The target is a plasmid stabilization system protein from Bacteroidota.

Target sequence: MKIVWTKKARERFGEILEYIELKFGSTARRSFITKTKAFTRLLYEFPEIGTLEIPEKKIRGFQITKQTRVFYRLKNDQIILLTFFDSRQDPQKKPQ

Starting minibinder sequence: QSKGSKSKELEKAREAKQNFRIRQLTFNLMVDKEEGKISREEFRKEFYKIAKKAGKSPAIQKFLKRFARKNGLDDVYESVQ

Here is the predicted structure of the unmutated complex.
């Protein structure tokens, strides 16, 4: 089973990295990258590790850090990373 | 059909929440190991605690057993019995 990143997932990941580096420095940025890599390894072995959060769309979520959640879907032997959400950036801009 | 099963639905929801917690704890443990924050001895002890907390559902036990196999923790998993 293959992990695929959407354009939105890549863009949101980059935005979160920039935010983390600006607010907390390069050590925090590297730690976030390490946690994301660890998640993708577990996800490859356990595609159903995330909670089914939007059942009708088959969207699962998993908490990578206390602040960051990733959303993904399983389709056609692919694991599709859809987006990342970080709760620190804007409390008024929850995912809709 | 869930006929008169409000208590049963609450039990199922609690089990799902507990299974989610076990998966999250296992992920956090793996991260700590990979970041070099814990020794192999501590990794084994923390996995034991996680496995001991887990419910008996086939899904979570399959997850833990497979995780143990991938990480050389089969003896720890078996000892929780």
């Amino acid at each position: 089973m293959k992990i695929v990143w959407t354009k939105k997932a890549r863009e949101r990941f980059g935005e979160i990295l920039e935010y983390i580096e600006l607010k907390f420095g390069s050590t925090a940025r590297r730690s976030f990258i390490t946690k994301t890599k660890a998640f993708t390894r577990l996800l490859y072995e356990f595609p159903e590790i995330g909670t089914l959060e939007i059942p009708e769309k088959k969207i699962r979520g998993f908490q990578i850090t206390k602040q960051t959640r990733v959303f993904y879907r399983l389709k056609n032997d692919q694991i599709i990373l859809l987006t990342f959400f970080d709760s620190r950036q804007d409390p008024q801009k929850k995912p809709q | 059909q869930s006929k008169g099963s409000k208590s049963k639905e609450l039990e199922k929801a609690r089990e799902a929440k507990q299974n989610f917690r076990i998966r999250q704890l296992t992920f956090n443990l793996m991260v700590d190991k990979e970041e070099g924050k814990i020794s192999r001895e501590e990794f084994r002890k923390e996995f034991y605690k996680i496995a001991k907390k887990a419910g008996k559902s086939p899904a979570i036990q399959k997850f833990l057993k497979r995780f143990a196999r991938k990480n050389g923790l089969d003896d720890v998993y078996e000892s929780v019995q």

Every structure and binding outcome described here is a computed prediction, not a measurement.

Suppose someone swaps in F27->V on the binder's first helix. Would that be an upgrade for binding? No, it is predicted to be a large downgrade. F27 lies against a hydrophobic patch formed by the target's A38, F39, L42, F62 and I64, and with valine the binder cannot be placed reliably on the target. Valine is probably too small to fill that space. The starting design remains the current lead.

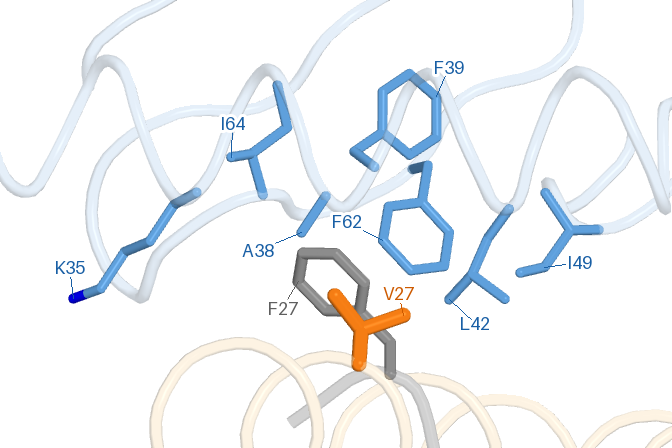
F27->V, with the old side chain in gray, the new one in orange, and target residues including F39, L42 and F62 in blue. Only one of the repeated predictions is pictured each time, with dashes for its possible hydrogen bonds; a bond that most other predictions lack is treated as absent in the text.

Can you tell whether F27->N compromises binding? Yes, predicted binding is severely compromised. Again no dependable bound arrangement emerges. Asparagine is both smaller than phenylalanine and polar, so it likely suits this greasy surface poorly, and F27 stays.

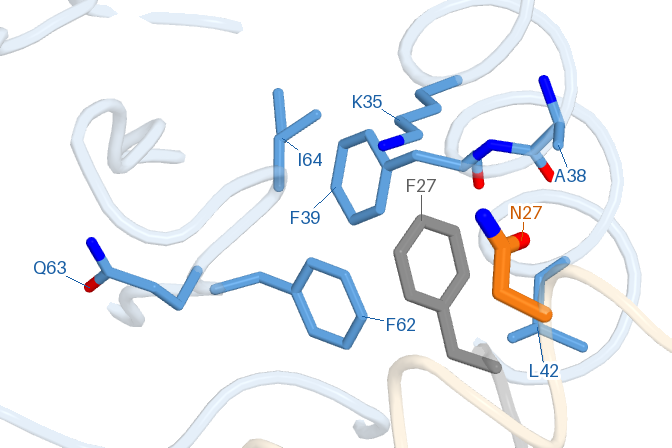
F27->N beside target residues including A38, F39, L42 and I64.

Would you expect M30->Y, one turn along the same helix, to loosen the binder's hold? No, it tightens the modelled hold. Tyrosine meets the same target residues as methionine, A38 and L42, while the binder's K70 gains close contact with the target's E45. A broad, rigid ring may cover this stretch of target helix better than a flexible chain does. This design becomes the current lead.

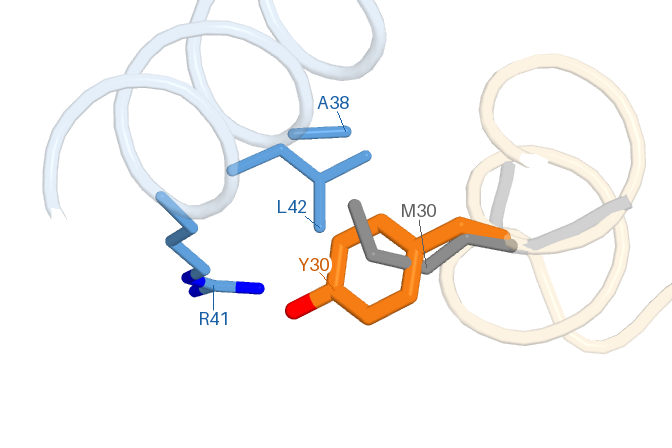
M30->Y with the target's A38, R41 and L42.

Does K70->D, on the binder's third helix, impair binding? Yes, binding is predicted to be impaired. The lysine rests against the target's E45 and forms a salt bridge with it, whereas aspartate puts a negative charge beside that glutamate. Repulsion is a likely cause, and the substitution is dropped.

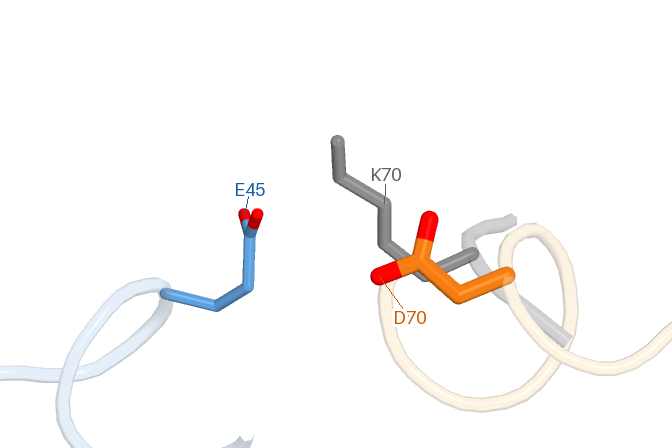
K70->D next to the target's E45.

Is D32->L, on the first helix, a gain or a loss for binding, in your view? Seemingly a gain, according to the prediction. Neither side chain makes lasting contact with the target, so the contacts do not explain it. Leucine generally favors a helix more than aspartate does, which might steady this part of the binder. L32 joins Y30 in the current lead.

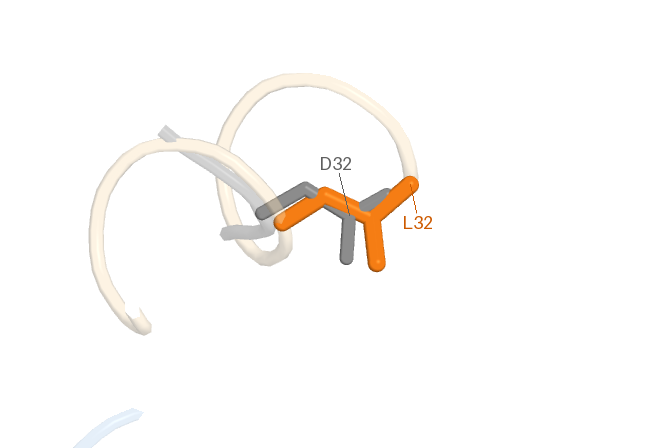
D32->L, with no target residue near enough to be drawn.

Suppose the third helix receives F63->D. Would that be an upgrade? No, computed binding takes a steep downgrade. F63 leans on the target's loop residues F46 and I49, but aspartate reaches only F46. The binder's R23 also loses its hydrogen bond to the backbone of target I49, and its R66 comes away from target F46. A short, charged group seems to unsettle this hydrophobic region, so F63 is kept.

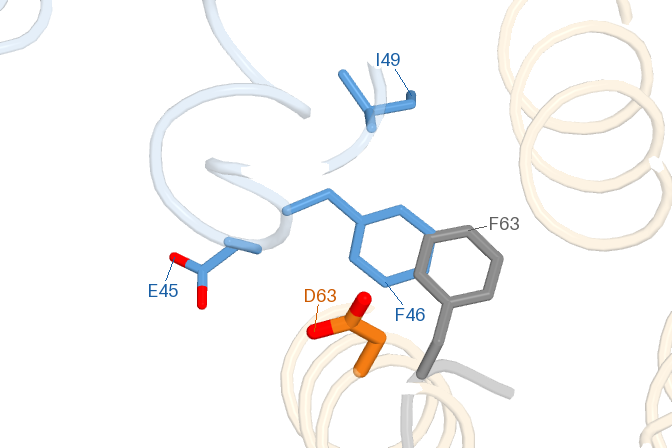
F63->D with the target's E45, F46 and I49.

Tell me, does F27->I compromise binding? Yes, and heavily, in the prediction. Phenylalanine's contacts with the target's hydrophobic patch give way to a complex too uncertain to interpret. Isoleucine is strongly hydrophobic, which suggests that size and shape matter here as well as greasiness. The current lead is unchanged.

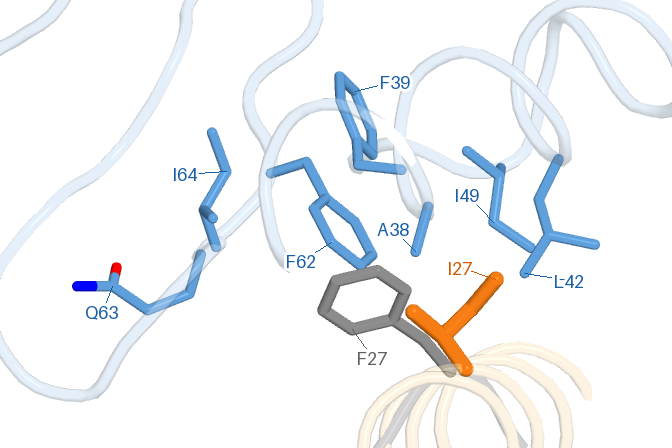
F27->I among target residues including F39, L42, F62 and I64.

Would you expect F27->V to loosen the hold now that the binder carries Y30 and L32? Yes, the predicted hold loosens greatly. This time the binder can be placed, with valine touching the target's L42, I49 and F62. It misses A38, F39 and I64, all of which phenylalanine reaches, supporting the idea that a small side chain leaves the patch partly uncovered. F27 stays.

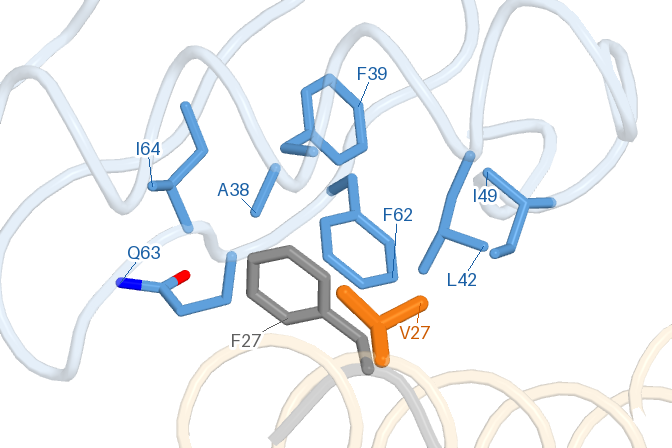
F27->V with target residues including A38, L42, I49 and F62.

Does the pair R66->K and D74->S impair binding? No, it improves predicted binding. On the third helix, lysine keeps arginine's hydrogen bond to the backbone of target E45 and its contact with target F46, although the salt bridge to E45 is absent in this design. Position 74, on the fourth helix, has no consistent target contact before or after. The contacts offer no clear reason for the gain, and neither substitution can be credited alone. Both enter the current lead.

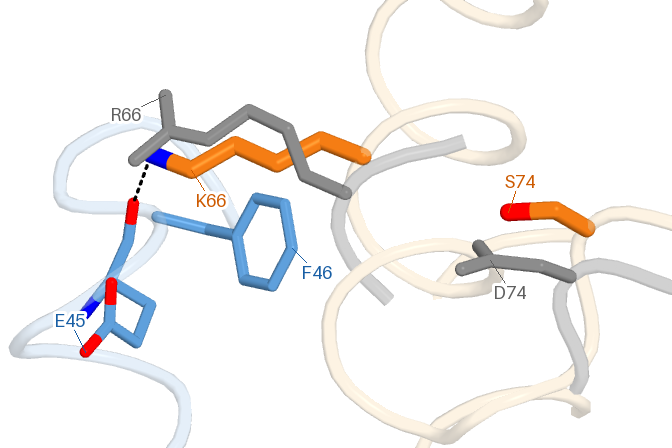
R66->K and D74->S, shown with the target's E45 and F46.

Would you call Q24->L together with K70->R a gain or a loss? Seemingly a loss for computed binding. On the first helix, leucine still touches the target's F62 but cannot make glutamine's hydrogen bond to the backbone of target Q63. Arginine keeps the salt bridge to target E45 without nestling against it as lysine does. Elsewhere, binder F20 parts from target T51, and binder F67 from target F46. The missing hydrogen bond may matter, but the two substitutions cannot be judged separately, and neither is kept.

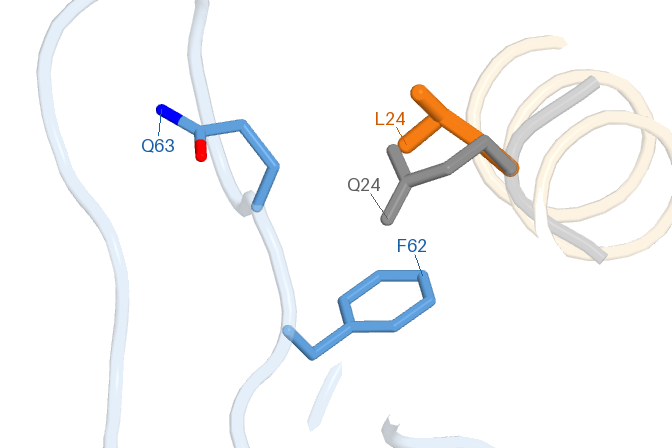
Q24->L beside the target's F62 and Q63.

Suppose someone swaps in Y30->I and E35->L, both on the first helix. Would that be an upgrade? No, the prediction is a major downgrade. In the current lead, Y30 lies across the target's A38, R41 and L42, whereas isoleucine has no stable contact there. Leucine at 35 keeps glutamate's contact with target T34 and adds one with S31. Losing the ring's coverage is a plausible cause, though the second substitution may contribute. Both are discarded.

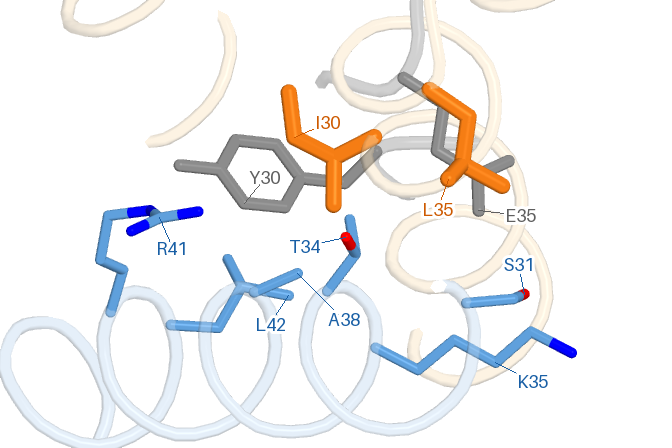
Y30->I and E35->L with target residues including S31, T34, A38 and L42.

Can you say whether K70->L compromises binding? It doesn't; it is predicted to strengthen it. Leucine gives up the salt bridge with the target's E45, yet still sits against that residue and now reaches target F46 too. Exposed salt bridges often contribute little because water competes for both charges, so nonpolar contact with the aromatic ring may be worth more. L70 is carried into the current lead.

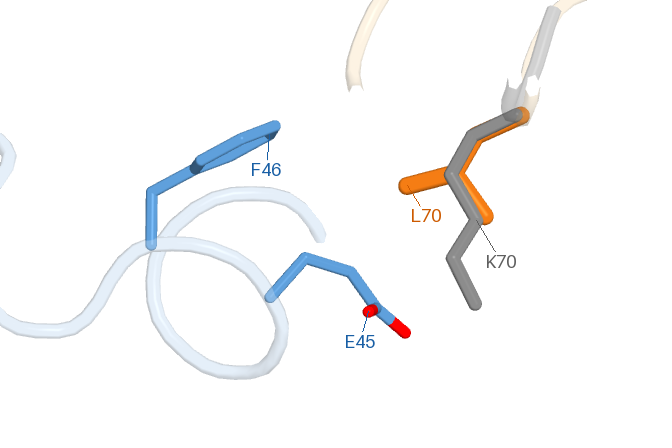
K70->L with the target's E45 and F46.

Would you expect F63->L to loosen the binder's hold? Yes, the modelled hold loosens sharply. Like aspartate before it, leucine keeps contact with the target's F46 and loses I49. Since a charged and a nonpolar replacement both fare badly, the phenylalanine ring's reach across both loop residues is probably what counts. F63 remains.

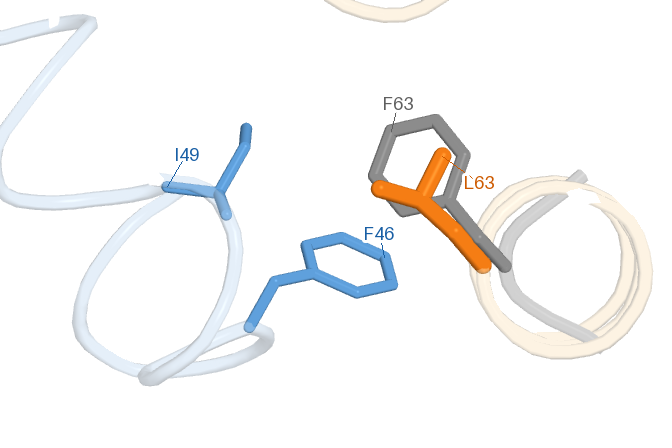
F63->L beside the target's F46 and I49.

Does E34->I, on the first helix, impair binding? No, predicted binding is left about the same. Glutamate touches the target's A38 and forms a salt bridge with its R41, while isoleucine only grazes target T34 and R41. That salt bridge therefore appears dispensable, but with nothing gained, the current lead keeps E34.

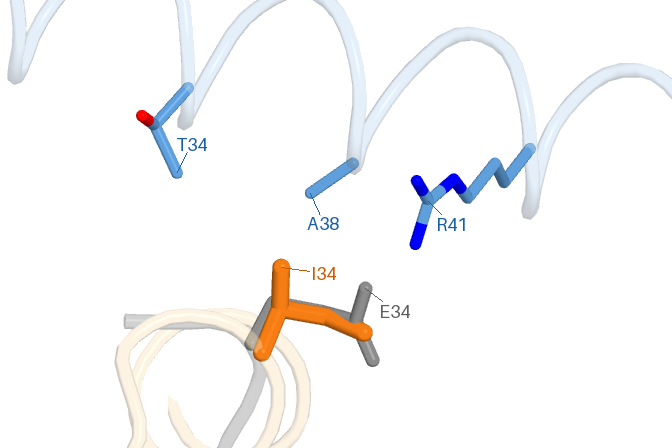
E34->I with the target's T34, A38 and R41.

In your view, is the design with F20->D and R23->Y, both on the first helix, a gain or a loss? Seemingly neither; the prediction is a wash. F20 only brushes the target's T51 and R69, and aspartate makes a hydrogen bond to T51 instead. Tyrosine keeps arginine's contact with target I49 but loses the hydrogen bond to its backbone, while binder Y30 gains contact with target R41. These changes may offset one another, or each may matter little. The current lead stands.

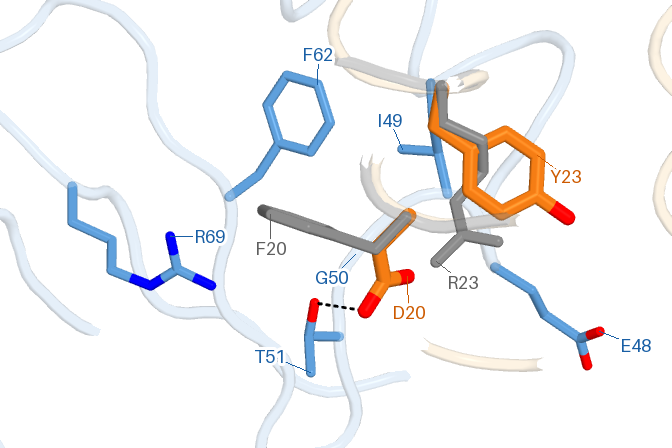
F20->D and R23->Y with target residues including I49, T51 and R69.

Suppose F67->W goes into the third helix. Would that be an upgrade? No, a large downgrade in binding is expected. F67 spans the target's L42 and F46, whereas tryptophan meets only F46, and the binder's E34 also loses contact with target A38. The bulkier ring probably cannot settle into the same space, so F67 is retained.

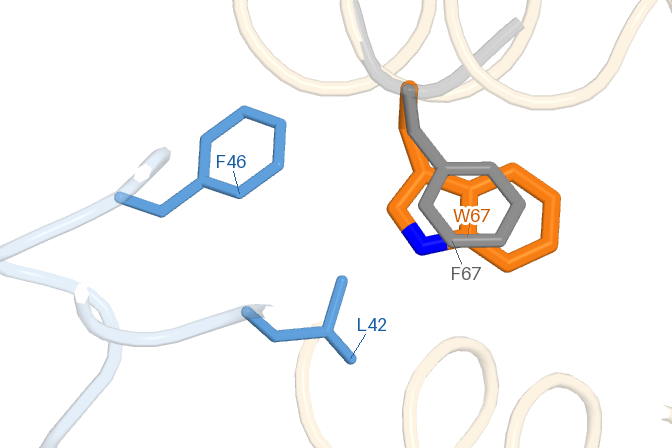
F67->W next to the target's L42 and F46.

The best design overall carries M30->Y, D32->L, R66->K, K70->L and D74->S. It is predicted to bind far better than the starting design, and its interface is modelled with confidence.

Final sequence: QSKGSKSKELEKAREAKQNFRIRQLTFNLYVLKEEGKISREEFRKEFYKIAKKAGKSPAIQKFLKKFARLNGLSDVYESVQ

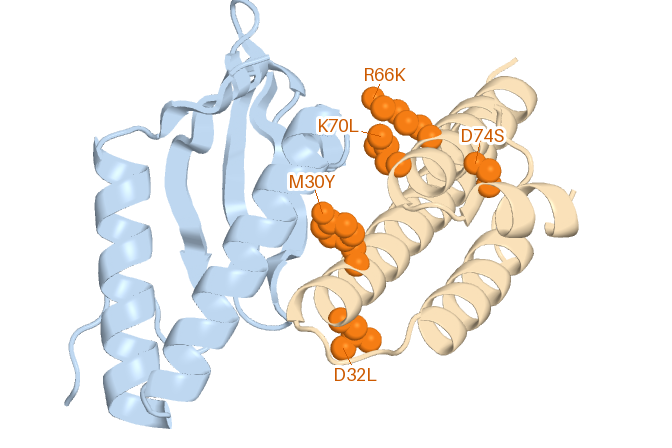
The whole final complex, with the target in pale blue, the binder in pale orange, and side chains that differ from the start as orange spheres.

For this target, the predictions favor closely fitted aromatic side chains on the binder's first and third helices. Phenylalanine at 27 covers the target's A38, F39, L42, F62 and I64, phenylalanine at 63 spans its F46 and I49, and phenylalanine at 67 bridges its L42 and F46. Beside them, tyrosine is preferred to methionine at binder position 30, and leucine to lysine at 70. Away from the target, leucine is favored over aspartate at 32.

Around this core, the favored design keeps polar side chains that hydrogen-bond to the target's backbone: binder R23 to I49, Q24 to Q63, and K66 to E45. K66, assessed only together with S74, also forms a salt bridge with target E45 in the final model. Binder positions 20, 23 and 34 appear more tolerant of change. The predictions argue against smaller or polar residues at 27 and 63, tryptophan at 67, and a negative charge at 70 facing the target's E45.